Fitting an antibody to an acyl carrier protein

The surface this antibody covers is a helical face of mixed hydrophobic and charged side chains, bordered by a largely nonpolar loop. It belongs to an acyl carrier protein from Acidobacteriota. All structures and binding effects here are computed, not measured.

Target: MTPTQETIRQTLAPMALAPLPDDEEVSLFEAGVLDSFGLLEAIARLETAFGVKVPDADLVPRRFETLGKIERYFESRRSVAAG

Starting antibody Fv: VH: EVQLQQSGAELVKPGASVKLSCTASGFTFTNSEMHWVKQRPEQGLEWIGRIKIKLGNTKYDPKFQGKATITADTSSNTAYLQLSSLTSEDTAVYYCARGHGGDYWGQGTTLTVSS VL: DIVLTQSQKFMSTSVGDRVSVTCKASQNIIILVAWYQQKPGQSPKALIYSASRRFSGVPDRFTGSGSGTDFTLTISNVQSEDLAEYFCQQSYSDVWTFGGGTKLEIK

The two are predicted to dock like this:
């Protein structure tokens, strides 16, 4: 488990309505981990955890629906900020 | 259509216990959390606690620890609030509300504790 | 414990006005504030989540703003049906806390 994935899981755990899946490609919505309003609160917490702002144009549910997608998104944003 | 239908008004004596219900429809009950909120005139809204339905775990405001017990029955899509050792301070309207952000609220149940 | 303070208990306004309801948190809660409307004799209705996002069906004259500790609900073009009490609520911690409420009267 990468440090980024560990941070994501720690950040989402207080919000989780079901066990966080071990499989990073399982939909958090299909697994019942996040409800319909949980996505924006999850993103707000992740923005703070990573020091990264998510533009409104990127705020689409499909982009953040799995732990793997979340990790890839925030890794790409941190790489750009560091570069 | 999302609905949270709460049980009817209760008139009970001090020292008794009461169990209020909140029956959900129009969404997947197990994929949510249910919160209970107390409202007295001039006292505003007081959070009692919540249950994460699928996980079954609860959290309470310390003021309600030992007073309130929150449970859920997934076979009937119903959340419950049990209040014990009732006093006049428990006279209030009690709401159930779903979800981490409280996006839908039941109609409220009036509880009157009177000798 | 996170305390939410709504410093104005009562506000009076007229139809067509703009009014702002404030909420101050005792610590940084980023944007994790919701706003509720409660009309007399009714249950609370969700208006705003994540400080500025409207719930479905909420008129666009209701806007939320703020981050950190200072949050505002603004009602533009106030209507007579906006007679209600307005509460802020935080979900940043594992518990909810509510502001004390602001009663809006409409002349």
């Amino acid at each position: 488990m990468t440090p980024t994935q560990e941070t994501i899981r720690q950040t989402l755990a207080p919000m989780a309505l079901a066990p966080l899946p071990d499989d990073e490609e399982v939909s958090l919505f299909e697994a019942g981990v996040l409800d319909s309003f949980g996505l924006l609160e999850a993103i707000a917490r992740l923005e703070t955890a990573f020091g990264v702002k998510v533009p409104d144009a990127d705020l689409v549910p499909r982009r953040f629906e799995t732990l793997g997608k979340i990790e890839r998104y925030f890794e790409s944003r941190r790489s750009v900020a560091a570069g | 259509e999302v609905q949270l239908q709460q049980s009817g008004a209760e008139l009970v004596k001090p020292g008794a216990s009461v169990k209020l219900s909140c029956t959900a429809s129009g969404f997947t009950f197990t994929n949510s959390e249910m919160h209970w909120v107390k409202q007295r005139p001039e006292q505003g809204l007081e959070w009692i606690g919540r249950i994460k339905i699928k996980l079954g775990n609860t959290k309470y405001d310390p003021k309600f620890q030992g007073k309130a017990t929150i449970t859920a029955d997934t076979s009937s899509n119903t959340a419950y609030l049990q209040l014990s050792s009732l006093t006049s301070e428990d006279t209030a309207v009690y709401y159930c509300a779903r979800g981490h952000g409280g996006d839908y609220w039941g109609q409220g149940t009036t509880l009157t504790v009177s000798s | 414990d996170i305390v939410l303070t709504q410093s104005q208990k009562f506000m009076s306004t007229s139809v067509g006005d703009r009014v702002s309801v404030t909420c101050k948190a005792s610590q940084n809660i980023i944007i994790l504030v919701a706003w509720y409307q409660q009309k007399p004799g009714q249950s609370p209705k969700a208006l705003i989540y994540s400080a500025s996002r409207r719930f479905s069906g909420v008129p666009d004259r209701f806007t939320g703003s703020g981050s950190g500790t200072d949050f505002t609900l603004t009602i533009s073009n106030v209507q007579s049906e906006d007679l209600a009490e307005y509460f802020c609520q935080q979900s940043y911690s594992d518990v909810w806390t509510f502001g004390g409420g602001t009663k809006l009267e409409i002349k």

Numbering is sequential along each chain. Antibody residues are marked heavy or light; all others belong to the target. Each variant is built on and compared with the working design, the best so far.

Problem: Light Ile30 rests against Ala44 and Arg45, and light Leu32 against Glu41 and Arg45. What happens with threonine and lysine in their respective places?

Solution: Predicted binding is far worse, and no reliable pose emerges. Lost hydrophobic packing or repulsion between lysine and Arg45 could be responsible.

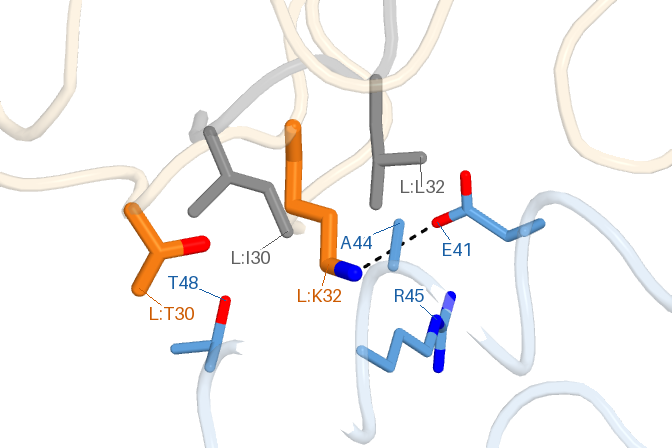
Light Thr30 and light Lys32 with Glu41, Ala44 and Arg45, showing old side chains gray, new ones orange and target residues blue. Dashes in these pictures mark polar contacts in a single prediction; the text goes by what most predictions agree on, which may be fewer bonds.

Problem: Heavy Leu55 lies against Leu17, Ala18 and Pro19. How does phenylalanine fare in its place?

Solution: It is computed to be unfavorable. The ring misses Leu17, and heavy Lys54 leaves Ala18, suggesting a poorer fit to the loop.

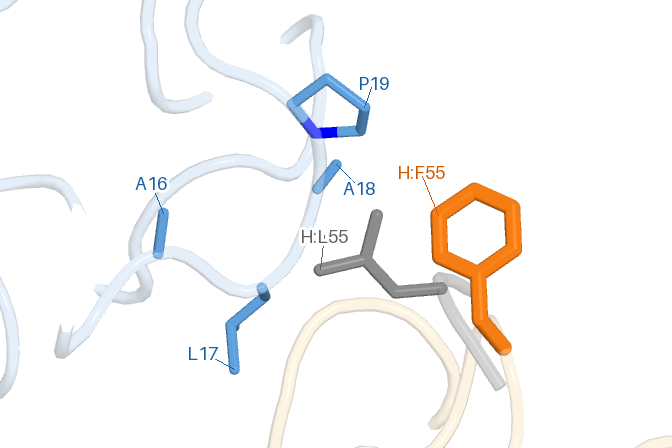
Phenylalanine in place of heavy Leu55, with Leu17, Ala18 and Pro19.

Problem: Light Arg53 touches Leu40 and salt-bridges Asp56, while the backbone of light Tyr92 hydrogen-bonds to Arg45. What about glycine and histidine in their respective places?

Solution: The variant is predicted to bind worse. Histidine keeps the backbone bond but glycine makes no lasting contact, so the missing salt bridge is a plausible cause.

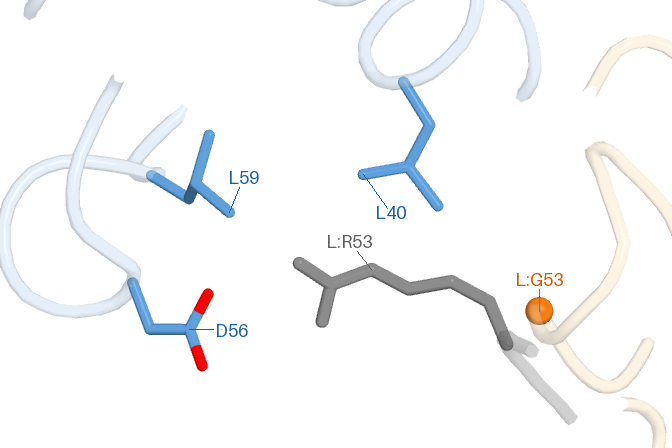
Glycine in place of light Arg53, with Leu40 and Asp56.

Problem: Heavy Lys54 touches Ala18 and hydrogen-bonds to the Ala31 backbone. What if phenylalanine takes its place, with isoleucine in place of loop-contacting heavy Leu55?

Solution: The pair is predicted to be very damaging. Without a dependable pose, contacts cannot explain why.

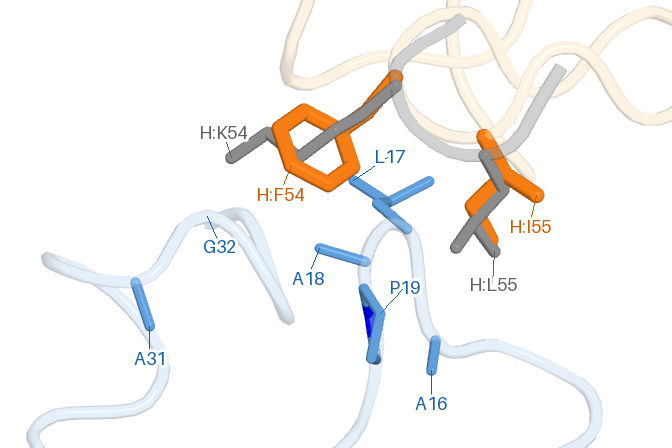
Heavy Phe54 and heavy Ile55, with Leu17, Ala18 and Ala31.

Problem: Heavy His100 hydrogen-bonds to Glu41. What does arginine do in its place?

Solution: Predicted binding is better, and this becomes the working design. Arginine salt-bridges Glu41 and lies against Met15 and Phe37. Its charge and reach apparently outweigh having positive Arg45 nearby.

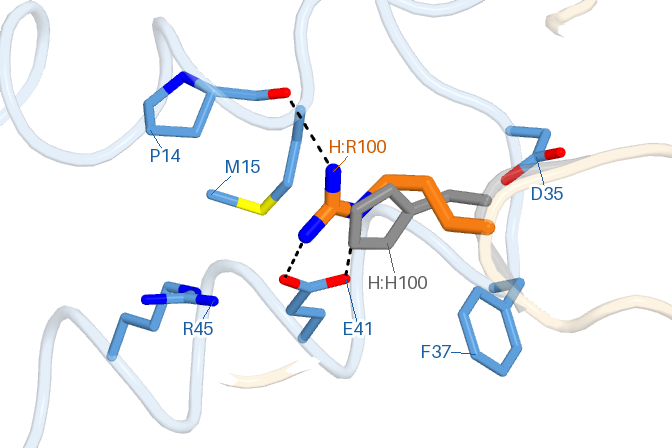
Arginine in place of heavy His100, with Met15, Phe37, Glu41 and Arg45.

Problem: Heavy Lys52 hydrogen-bonds to the Pro14 and Ala16 backbones. What about arginine in its place, plus phenylalanine in place of heavy Leu55 against the loop?

Solution: This is computed to be strongly unfavorable. Arginine reaches Met15 and Leu17 but releases Ala16, while phenylalanine again misses Leu17. Both larger residues may fit poorly.

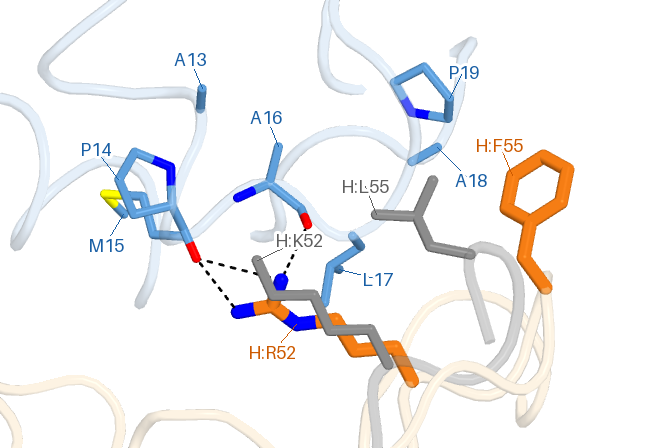
Heavy Arg52 and heavy Phe55, with Pro14 through Pro19.

Problem: Suppose arginine in place of loop-bonding heavy Lys52 comes instead with aspartate in place of light Tyr92, whose backbone bonds to Arg45?

Solution: The variant is predicted to bind far worse. The hydrogen bonds survive, arginine adds packing and aspartate salt-bridges Arg45, so the contacts do not explain the result.

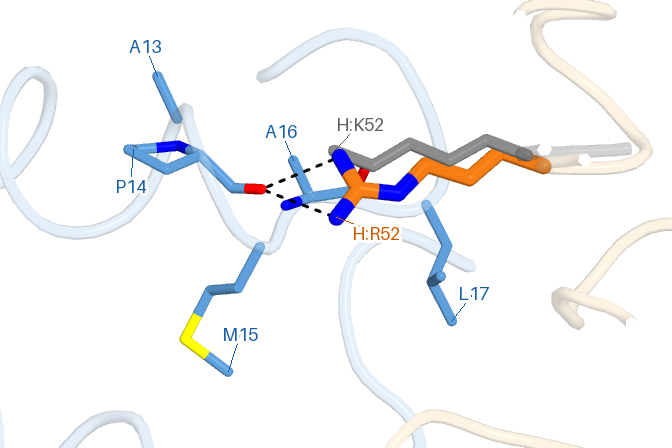
Arginine in place of heavy Lys52, with Pro14 through Leu17.

Problem: Heavy Glu33 touches Leu17, and the backbone of light Ser91 bonds to Arg45. How do tyrosine and aspartate fare in their respective places?

Solution: Together they are predicted to be severely damaging, leaving the pose uncertain. Tyrosine might crowd the loop, or aspartate might repel Glu41.

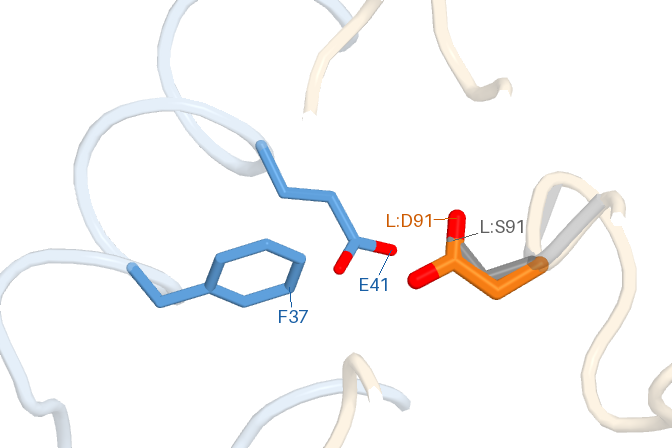
Aspartate in place of light Ser91, laid onto the earlier design's pose, with Phe37 and Glu41.

Problem: Heavy Gly101 only grazes Phe37, and light Ile31 rests on Ala44. What happens with isoleucine and tyrosine in their respective places?

Solution: The pair is computed to be favorable, and both carry forward. Isoleucine packs against Phe37, while tyrosine keeps Ala44 and hydrogen-bonds to Glu47. Heavy Arg100 gains a backbone bond to Asp35, though light Ile30 and light Leu32 lose some packing. Covering the exposed ring and adding polar bonds may both help.

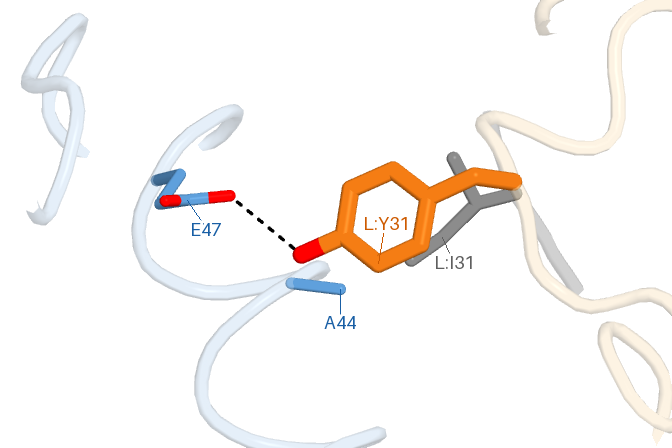
Tyrosine in place of light Ile31, with Ala44 and Glu47.

Problem: Light Ile30 now just brushes Ala44 and Thr48, while light Tyr49 covers Phe37 and Leu40. What about serine and isoleucine in their respective places?

Solution: Binding is predicted to be worse. Serine skims Ala44, and isoleucine keeps Phe37 but loses Leu40, so reduced hydrophobic coverage may be the cost.

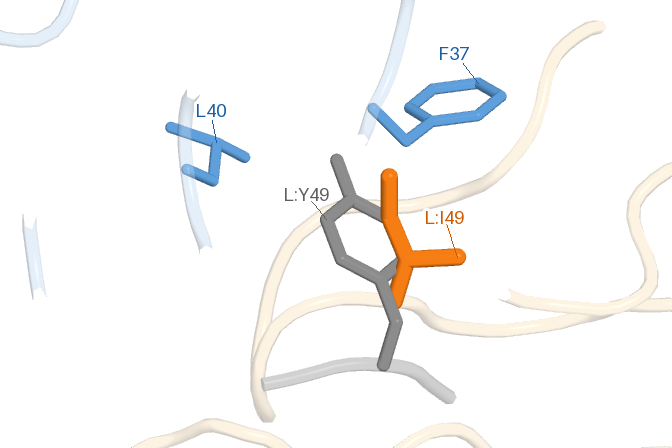
Isoleucine in place of light Tyr49, with Phe37 and Leu40.

Problem: Heavy Arg100 touches Met15 and salt-bridges Glu41, which also hydrogen-bonds to light Ser91. What follows from histidine in place of the arginine and tyrosine in place of the serine?

Solution: The combination is computed to be unfavorable. Histidine hydrogen-bonds to Glu41 but gives up the salt bridge and Met15, and tyrosine scarcely reaches Glu41. Weaker pairing with that carboxylate probably contributes.

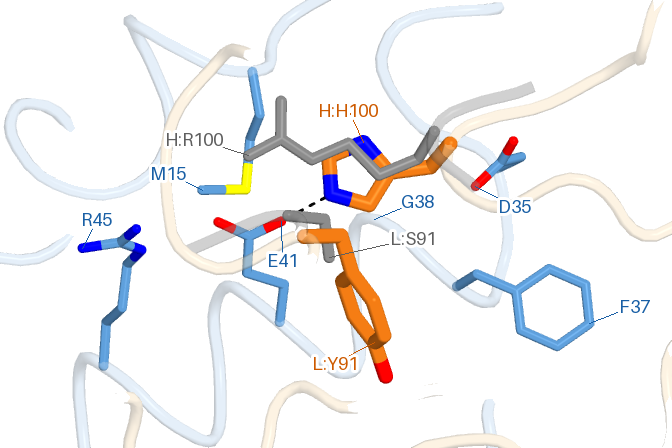
Heavy His100 and light Tyr91, with Met15, Phe37 and Glu41.

Problem: Heavy Glu33 rests on Leu17, and light Ser91 bonds to Glu41. How do valine and tyrosine do in their respective places?

Solution: Far worse binding is predicted. Valine keeps Leu17, while tyrosine presses against Glu41 without a hydrogen bond. Every substitution tried at light Ser91 accompanies a decline, hinting that a small hydroxyl suits it, though none is tested alone.

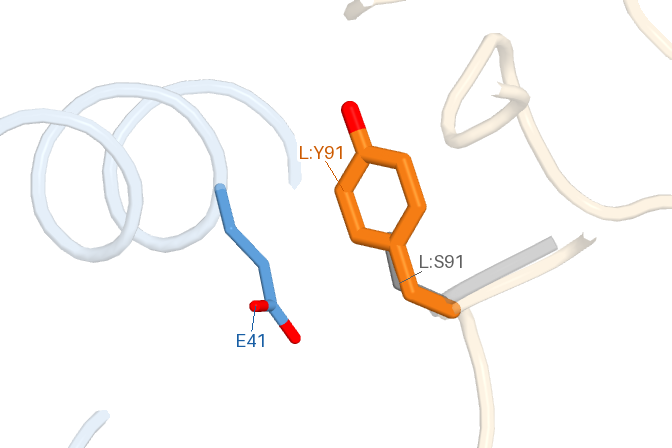
Tyrosine in place of light Ser91, with Glu41.

Problem: Light Tyr31 touches Ala44 and bonds to Glu47, while light Phe55 meets Phe37. What about phenylalanine and glutamine in their respective places?

Solution: This is predicted to be highly damaging. Phenylalanine contacts Leu40 and Ala44 but lacks the hydroxyl for Glu47, and glutamine lets go of Phe37. Either loss could matter, as could the heavy chain's loosened hold around Leu17 and Gly32.

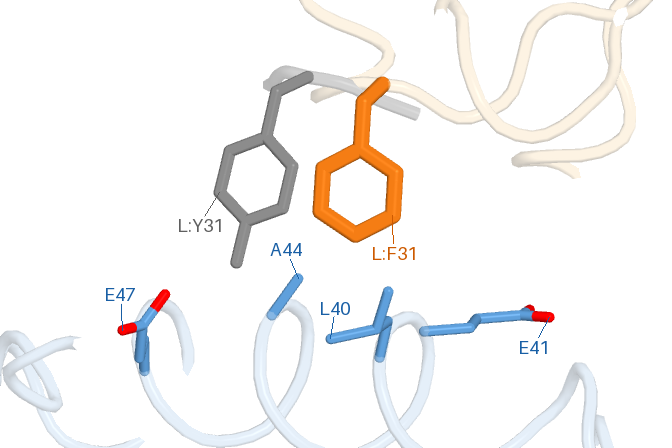
Phenylalanine in place of light Tyr31, with Leu40, Ala44 and Glu47.

Problem: Neither light Ser50 nor light Trp96 consistently touches the target. What do isoleucine and arginine do in their respective places?

Solution: The pair is predicted to be advantageous, and both join the working design. Isoleucine settles against Leu40 and Glu41, while arginine makes no stable contact. Light Arg53 gains a bond to the Asp56 backbone, although the heavy chain's bonds to Ala31 and Asp35 disappear. The new packing is a plausible reason, but an indirect effect of arginine remains possible.

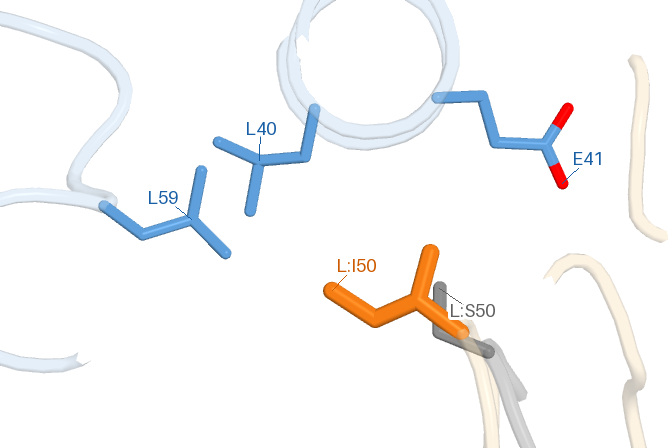
Isoleucine in place of light Ser50, with Leu40 and Glu41.

Problem: Light Leu32 sits against Glu41 and Arg45. What happens with phenylalanine in its place?

Solution: It is computed to be strongly unfavorable. The ring adds Ala44, but light Tyr31 loses its packing against Glu47 and light Arg53 its bonds to the Asp56 and Leu59 backbones. The extra bulk seems to displace neighbors.

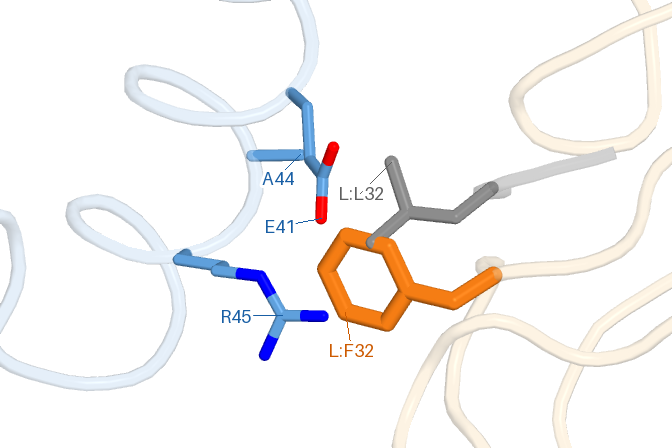
Phenylalanine in place of light Leu32, with Glu41, Ala44 and Arg45.

Problem: Light Tyr92 makes a backbone hydrogen bond to Arg45. How does leucine fare in its place?

Solution: Leucine is predicted to be tolerated, with about equal binding, and the working design keeps tyrosine. The bond persists, presumably because it needs no ring, and light Leu32 picks up Ala44.

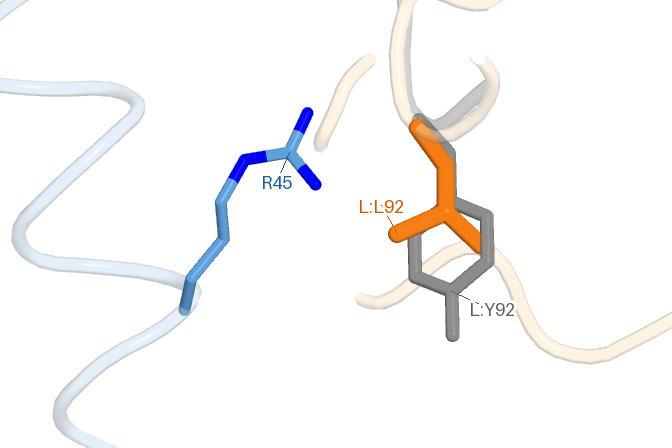
Leucine in place of light Tyr92, with Arg45.

The best design overall carries heavy Arg100, heavy Ile101, light Tyr31, light Ile50 and light Arg96. Its interface is confidently modelled, and it is predicted to bind far better than the starting antibody.

Final design: VH: EVQLQQSGAELVKPGASVKLSCTASGFTFTNSEMHWVKQRPEQGLEWIGRIKIKLGNTKYDPKFQGKATITADTSSNTAYLQLSSLTSEDTAVYYCARGRIGDYWGQGTTLTVSS VL: DIVLTQSQKFMSTSVGDRVSVTCKASQNIIYLVAWYQQKPGQSPKALIYIASRRFSGVPDRFTGSGSGTDFTLTISNVQSEDLAEYFCQQSYSDVRTFGGGTKLEIK

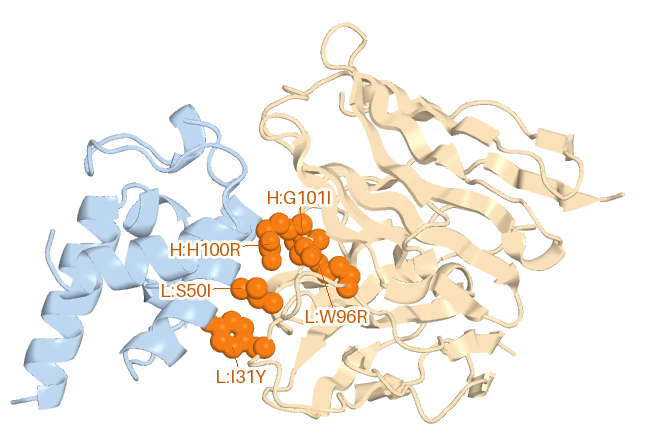
The final complex, with the target pale blue, the antibody pale orange and substituted side chains as orange spheres.

For this target, the predictions favor hydrophobic cover over Phe37 and Leu40, supplied by heavy Ile101, light Tyr49, light Ile50 and light Phe55. They also favor partners for the acidic residues: heavy Arg100 and small, polar light Ser91 for Glu41, the hydroxyl of light Tyr31 for Glu47, and light Arg53 for Asp56. Along the loop, they prefer heavy Lys52 bonding to the backbone and heavy Leu55 against Leu17. Many of these preferences rest on paired substitutions, and only the gain from heavy Arg100 is isolated.

The predictions argue most directly against phenylalanine in place of heavy Leu55 or light Leu32. More tentatively, they discourage arginine in place of heavy Lys52 and bulky or acidic residues in place of light Ser91. Added contacts alone do not ensure better predicted binding, since a larger side chain must also leave room for its neighbors.